User: The target is a peptidoglycan endopeptidase from Alphaproteobacteria: MRCGLAAAGAARALVGARFRLHGRDPATGLDCVGVAACALGRKVPGDYALRTGDADRAASRIAAAGLARVAAGRPGDVVLMRVGPAQLHLGVLIEGGMVHADAGLRRVVERPGPPGWPVIGCFRPQAEE

The starting design is a 93-residue minibinder: SPLPYGMSLLEYLKERKEFQKEVGEMAEKAKKGEYTLEESINFLLFFASLPYTFEQDIEGKEMTEEEEKLVKEIREMEDKNMKEMQEVIKKLQ

Structure prediction before any mutation:
């Protein structure tokens, strides 16, 4: 899978794609899992756990997909955030900001600065060998 | 909070208004029983994430009269949609 600056660059290329719940194709729309999956070039689990707000389960599934949990995020890492009591969210960190699918803006956007929601954890994709 | 890169405040507000129109349409369908259970739950999850982002994003921004009008419209639509959402939640319980 893509990692580091390659993953961050792939994420930025998704900016402007339409928002679509369960979307996995930038041509037809993406949700937060879709953004992460496209940026990394692989499936990213977590749909059920994200919608139930189960942070431990979501983190475990992301880690089982081969992303190492890290103490501090860097460009290309997937960030897991809490947006509500029963809602978790994913973004991809880039230099100086984050790319994520924003339902309220109806598209994938790049937000400057640190994530605007409490961060549960950061997960680093591992380069394919 | 800074707005998403490449998005003017006017564009941001227009997108937010369109989203609130969509939420209102979804709320009407949910009230009429036109949605499956899964569709209703997905809609409620989207709705739960919105209020914190909008007010945070517009805080402290200088606005034209058009932008102020859009903010008022969005807040009114959000209030109506919140009430409609409460009714949908009761039907699912």
């Amino acid at each position: 899978m893509r990692c580091g600056l390659a993953a961050a660059g792939a994420a930025r290329a998704l900016v402007g794609a339409r928002f679509r719940l369960h979307g996995r194709d930038p041509a037809t729309g993406l949700d937060c899992v879709g953004v992460a999956a496209c940026a990394l070039g692989r499936k990213v689990p977590g749909d059920y756990a994200l919608r139930t707000g189960d942070a431990d389960r979501a983190a475990s599934r992301i880690a089982a997909a081969g992303l190492a949990r890290v103490a501090a995020g860097r460009p290309g890492d997937v960030v897991l955030m809490r947006v509500g009591p029963a809602q978790l969210h994913l973004g991809v960190l880039i230099e100086g900001g984050m790319v994520h699918a924003d339902a309220g803006l109806r598209r994938v956007v790049e937000r400057p600065g640190p994530p605007g929601w409490p961060v549960i954890g950061c997960f680093r994709p591992q380069a394919e060998e | 909070s800074p707005l998403p890169y490449g998005m003017s405040l006017l564009e941001y507000l227009k997108e937010r208004k369109e989203f609130q129109k969509e939420v209102g349409e979804m709320a009407e369908k949910a009230k009429k029983g036109e949605y499956t259970l899964e569709e209703s739950i997905n809609f409620l999850l989207f709705f739960a994430s919105l209020p914190y982002t909008f007010e945070q994003d517009i805080e402290g921004k200088e606005m034209t009269e058009e932008e102020e009008k859009l903010v008022k419209e969005i807040r009114e639509m959000e209030d109506k949609n919140m009430k409609e959402m409460q009714e949908v939640i009761k039907k699912l319980q």

Where do they meet?

Reply: Mainly along target residues 102 to 112, where a loop carrying A103, G104 and L105 leads into a charged strand. The binder's opening loop and first helix gather around target L105 and pair acidic side chains with target R106 and R107. Its second helix reaches target F19, L21, R51, V83 and R111. All structures and binding effects here are computed predictions, not experimental findings.

User: Is R16T with N42W an improvement or a regression?

Reply: A large predicted regression. In the first helix, binder R16 lies against target G104 and L105, whereas threonine only grazes L105. In the second, W42 settles against target L21, which asparagine merely brushed. Lost loop coverage may outweigh that gain, though the effects are not separated.

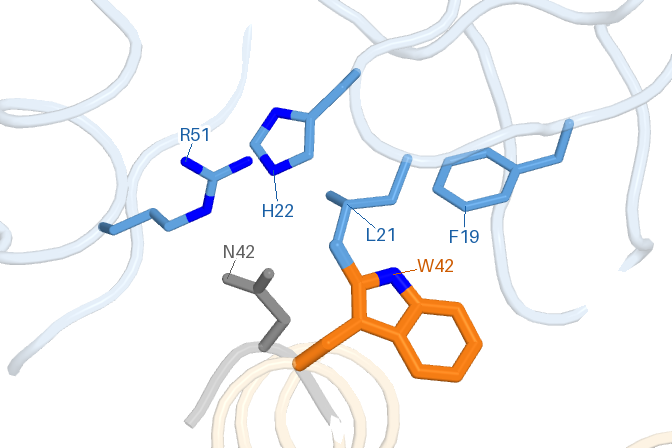
N42W beside target F19, L21, H22 and R51, with the old side chain gray, the new one orange and target residues blue. The close-ups each come from a single predicted structure, whose polar contacts are dashed; the text follows the consensus of the predictions, so the two can differ.

User: Where does E22I stand against the current lead?

Reply: Far behind the starting design, as modelled. Binder E22, in the first helix, forms a salt bridge with target R106. Isoleucine hardly reaches that arginine and the pose shifts, suggesting that this spot needs a polar partner.

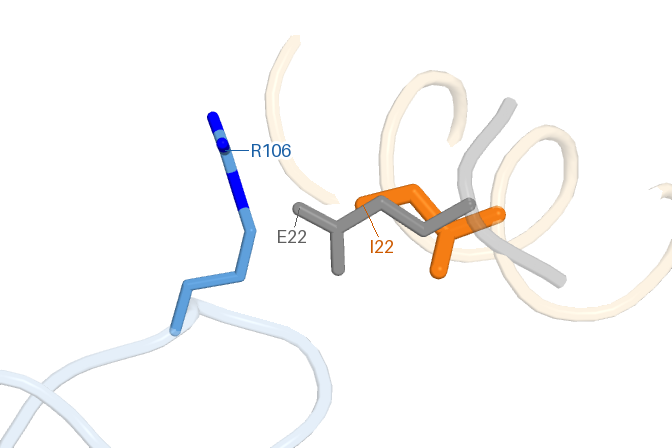
E22I beside target R106.

User: Will the target be bound less tightly after P4E and Y12E?

Reply: Yes, much less tightly, by prediction. Binder P4 rests on target L105, V109 and R111, and binder Y12 also covers L105. With both glutamates, no reliable pose emerges. Charges probably suit this hydrophobic patch poorly, but neither substitution can be blamed alone.

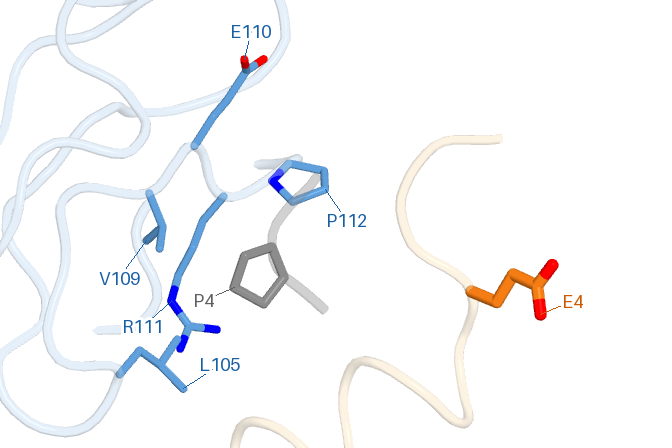
P4E, laid onto the earlier pose, with target L105, V109 and R111.

User: Summarise the binding consequence of R16A.

Reply: Sharply reduced predicted binding, with no dependable placement of the binder. This variant isolates position 16 and suggests that arginine's long side chain supplies packing against target G104 and L105 that a methyl group cannot.

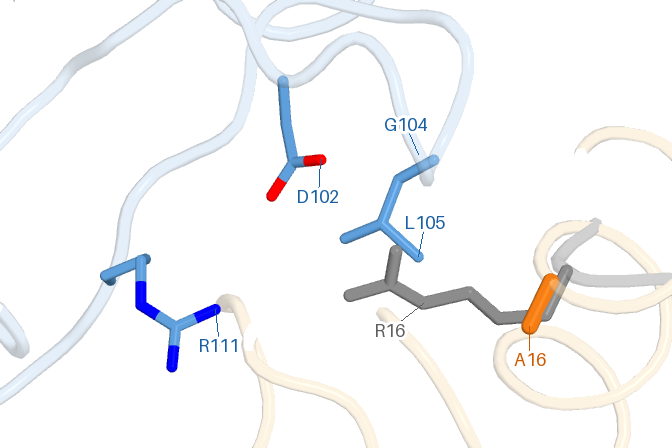
R16A near target D102, G104, L105 and R111.

User: Would E18H with Q56E leave binding unaffected?

Reply: No, binding is expected to drop. Binder H18 hydrogen-bonds to target R106, which glutamate only skimmed, while position 56 loses its faint touch on target G116. Binder P4 and R16 also lose packing, which may cost more than the new bond returns.

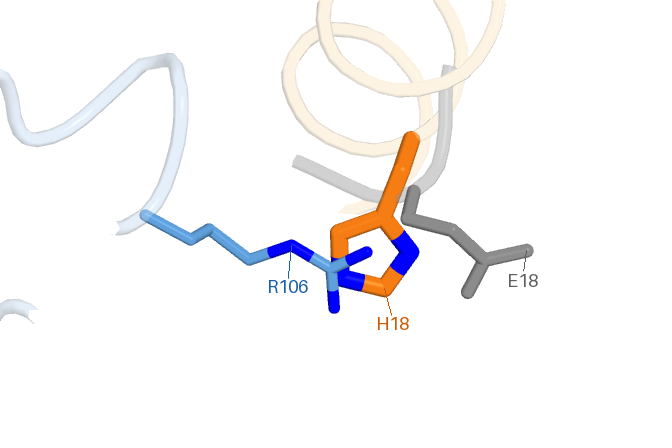
E18H beside target R106.

User: Does L3V with E11Q give the target a stronger partner?

Reply: No, a far weaker one in the model. Either residue at binder position 3 just grazes target P112, and Q11 scarcely meets target R107. Binder P4 and F19 lose some packing, but the substituted residues' own contacts don't explain the fall.

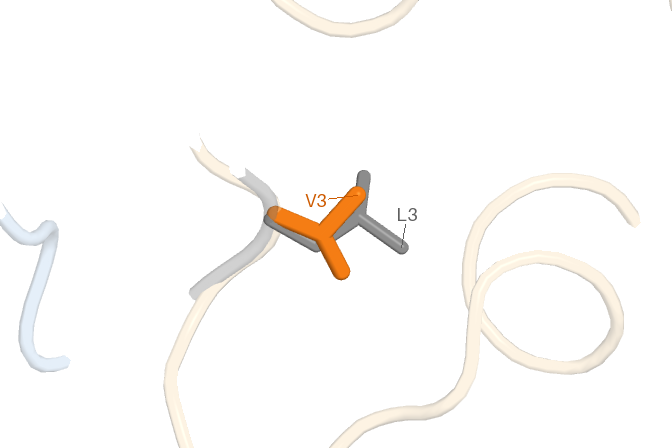
L3V, with no target residue close enough to draw.

User: Does Q56F improve binding or set it back?

Reply: It sets predicted binding back. In the second helix, phenylalanine presses against target G116, which glutamine barely reached. The contacts leave the loss unexplained, and added packing evidently guarantees nothing.

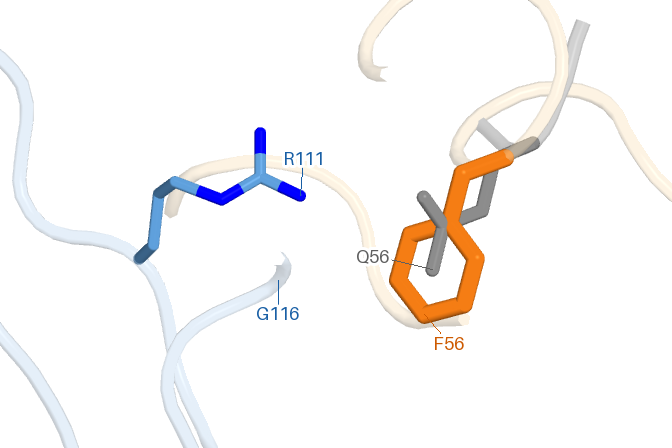
Q56F near target R111 and G116.

User: Where does R16H with L45A place?

Reply: Behind the current lead in predicted binding. Histidine keeps the contacts with target G104 and L105, but alanine gives up leucine's packing on target R51, and binder F46 leaves target A103. Either substitution could be responsible.

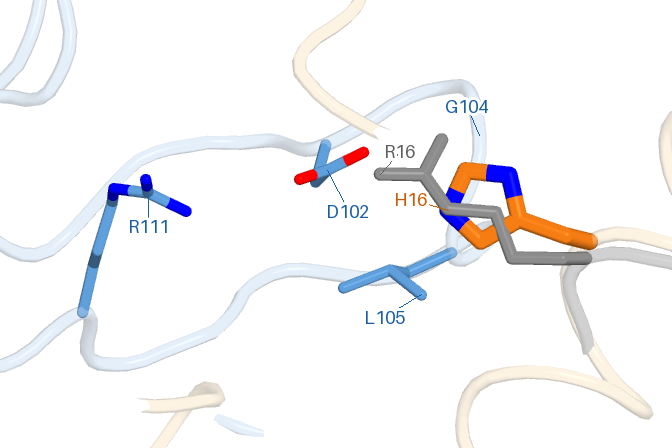
R16H near target D102, G104, L105 and R111.

User: Is the target held less tightly after E18R?

Reply: Yes, less tightly, as computed. The new first-helix arginine lies against target R106, bringing positive charges together. Binder R16 gains a salt bridge to target D102 but leaves G104, and binder P4 loses packing. Repulsion may contribute, although the H18 variant loses the same packing.

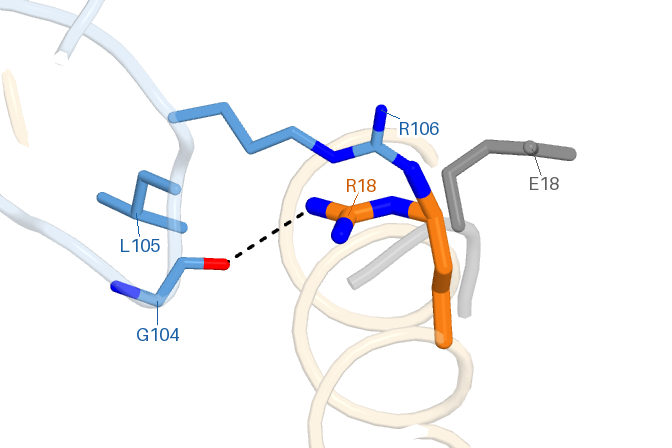
E18R beside target G104, L105 and R106.

User: What does F19G do to binding?

Reply: It enhances predicted binding, and this variant becomes the current lead. Binder F19, in the first helix, lay across target A103, G104 and R106. Glycine only brushes the last two, while binder F43 now meets target L21. Removing the bulky ring may let the helices seat better.

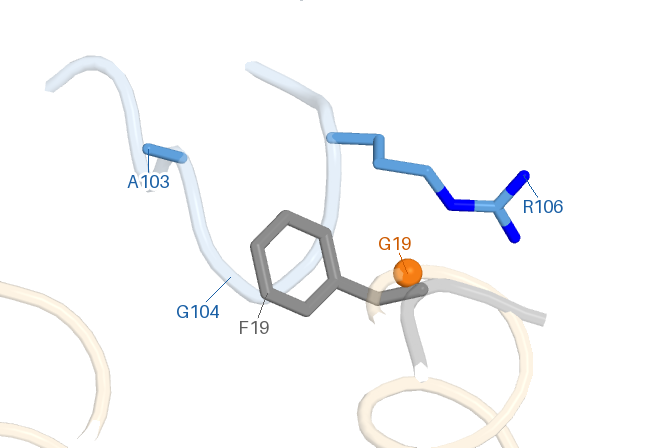
F19G beside target A103, G104 and R106.

User: Is binding unaffected by adding Y5K and E22N?

Reply: No, it is predicted to rise, so both join F19G in the current lead. In the opening loop, K5 keeps tyrosine's backbone hydrogen bond to target E110 and adds a salt bridge to it. N22 still rests on target R106, though the bridges to that arginine from binder positions 22 and 15 disappear. The new charge pair plausibly helps, but its contribution is not isolated.

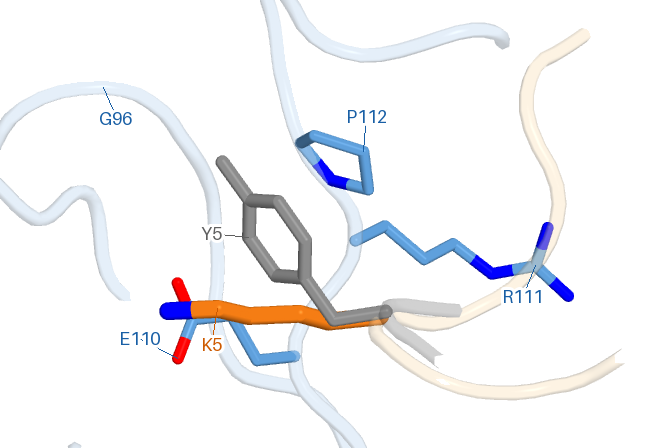
Y5K near target E110, R111 and P112.

User: Where does N22E with P51R stand?

Reply: Level with the current lead in the predictions, so neither is kept. Binder E22 and E15 regain their salt bridges to target R106, while binder position 51 has no steady contact before or after. Those bridges seem dispensable here.

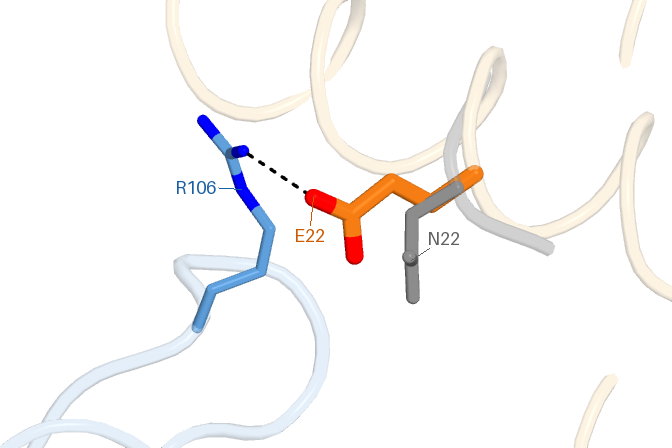
N22E beside target R106.

User: Does Y12F make a stronger partner?

Reply: No, an equivalent one by prediction, and tyrosine stays. Both rings cover target L105 from the first helix, so the hydroxyl appears to add little.

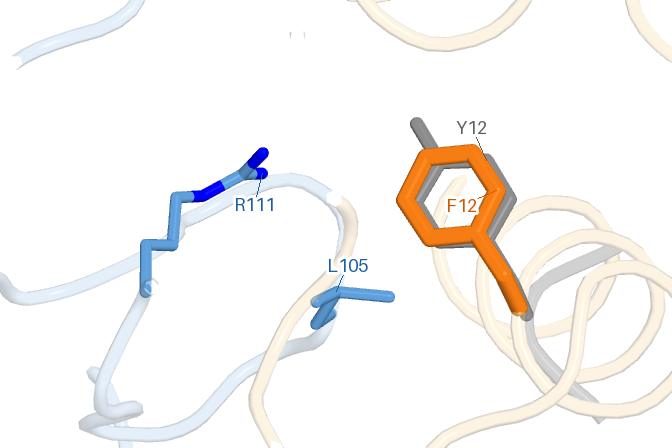
Y12F near target L105 and R111.

User: Is T36N with P51R an improvement or a regression?

Reply: Neither; it is modelled on par, and the current lead stands. Binder positions 36, in a loop, and 51, in the second helix, make no lasting target contact in either form, which fits a neutral result.

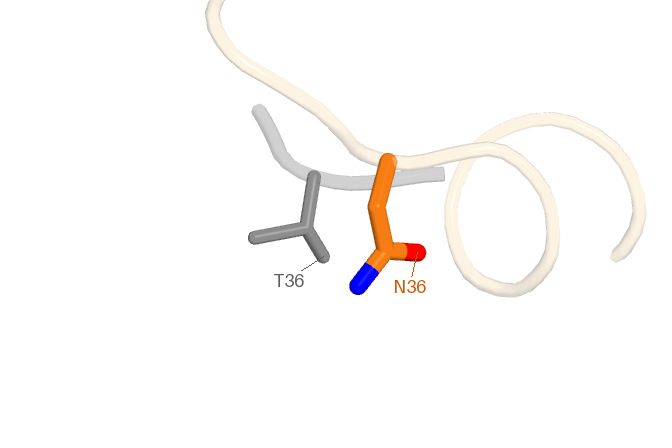
T36N, with no target residue near enough to show.

User: How does L3F compare with the current lead?

Reply: It falls far behind in predicted binding. Phenylalanine, like leucine, hardly touches target P112, but binder P2, P4 and K5 lose packing on target P112, R111 and E110 respectively. Since the valine variant also fares badly, leucine may help shape the opening loop.

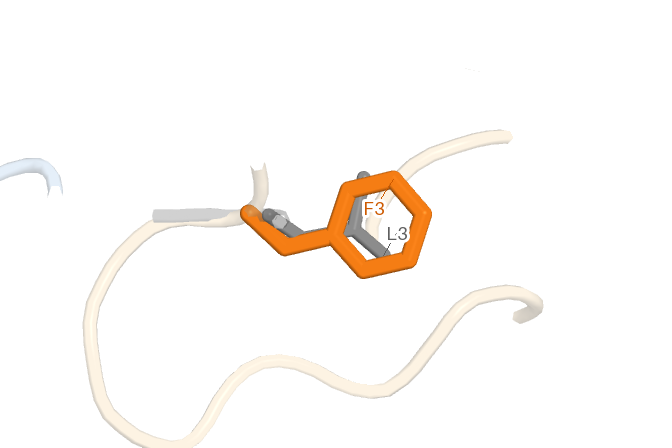
L3F, with no target residue within drawing range.

User: Will D57N loosen binding?

Reply: Yes, greatly, according to the model. Binder D57, in the second helix, forms a salt bridge with target R111 despite sitting near the like-charged target D102. Asparagine offers R111 only a hydrogen bond, and binder P4 and R16 slip off target L105. The charge probably anchors this region.

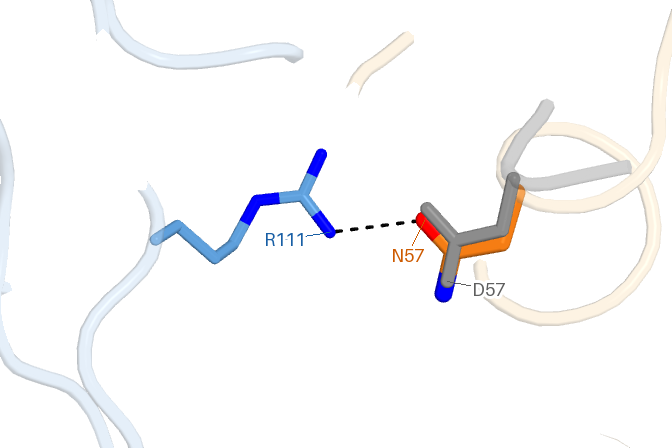
D57N beside target R111.

User: Summarise the effect of Y52E.

Reply: Reduced predicted binding. Binder Y52, in the second helix, lies over target V83 and G84, whereas glutamate only skims V83. Despite new contacts elsewhere, a broad ring seems to suit this nonpolar surface better than a charge.

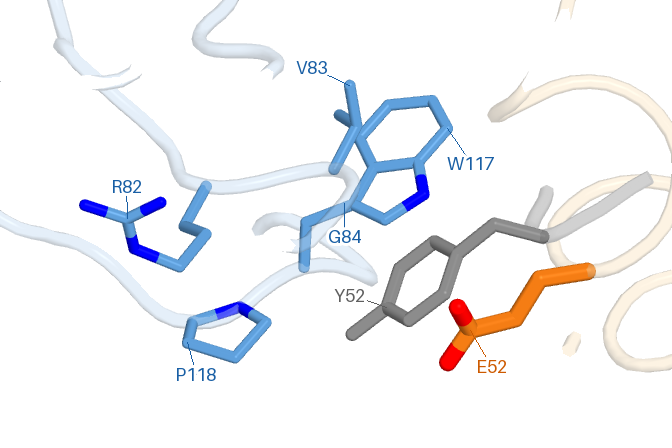
Y52E near target V83, G84 and W117.

User: Would K5H leave binding as it is?

Reply: No, a steep drop is predicted. Histidine still touches target E110 but loses both the salt bridge and the backbone hydrogen bond. Tyrosine made that backbone bond too, so the damage may go beyond charge.

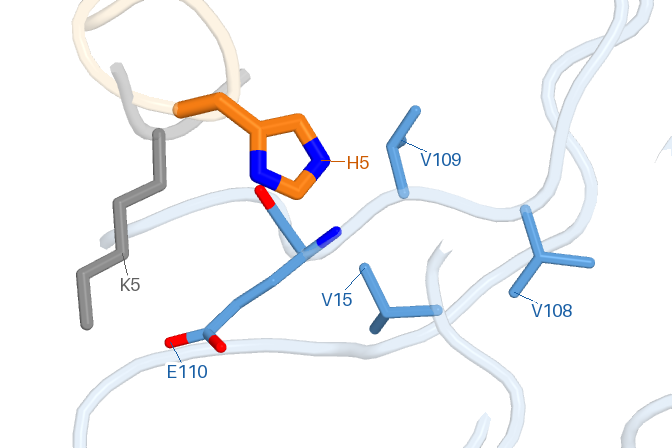
K5H near target V108, V109 and E110.

User: Does N22L give the target a stronger partner?

Reply: No, a weaker one, as computed. Leucine still lies against target R106, and binder E15 regains its bridge there, so the contacts alone don't explain it. Together with E22I, this suggests a preference for polar side chains beside that arginine.

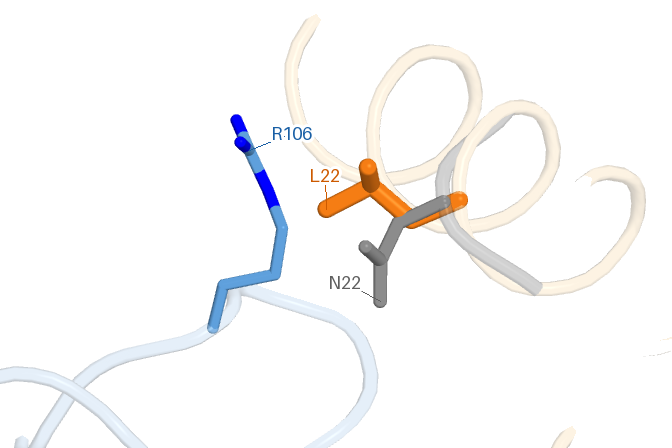
N22L beside target R106.

User: Which design comes out best?

Reply: The one carrying Y5K, F19G and E22N, predicted to bind far better than the start, with a confidently modelled interface: SPLPKGMSLLEYLKERKEGQKNVGEMAEKAKKGEYTLEESINFLLFFASLPYTFEQDIEGKEMTEEEEKLVKEIREMEDKNMKEMQEVIKKLQ

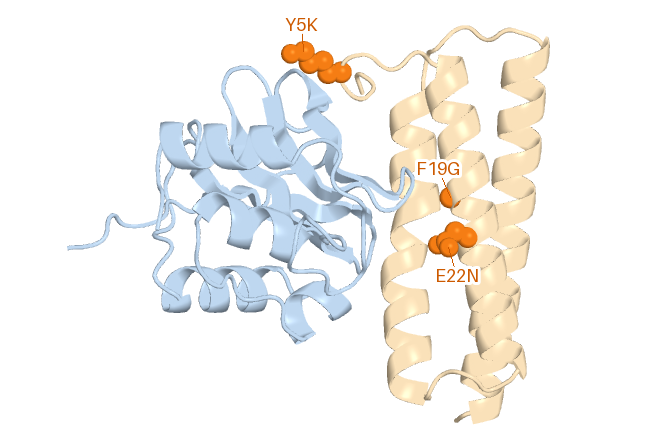
The final complex, with the target pale blue, the binder pale orange and side chains that differ from the start as orange spheres.

User: What does this target want from a binder?

Reply: The predictions favor enclosing target L105 with binder P4, M7, an aromatic ring at 12 and a long side chain such as arginine at 16. Along the target's strand, they favor complementary charges: binder K5 against E110, with its backbone bond intact, binder D57 against R111, and binder E15 against R107. In the second helix, F43 and F46 cover target L21, and Y52 covers target V83 and G84. Glycine is preferred to phenylalanine at binder position 19, with a polar residue at 22 and leucine at 3.

They disfavor shortening binder R16, neutralising D57, and placing histidine at 5, arginine at 18, hydrophobic residues at 22, glutamate at 52, phenylalanine at 56, or acids at 4 and 12 together. A new contact is seldom predicted to pay when packing around target L105 and R111 is lost.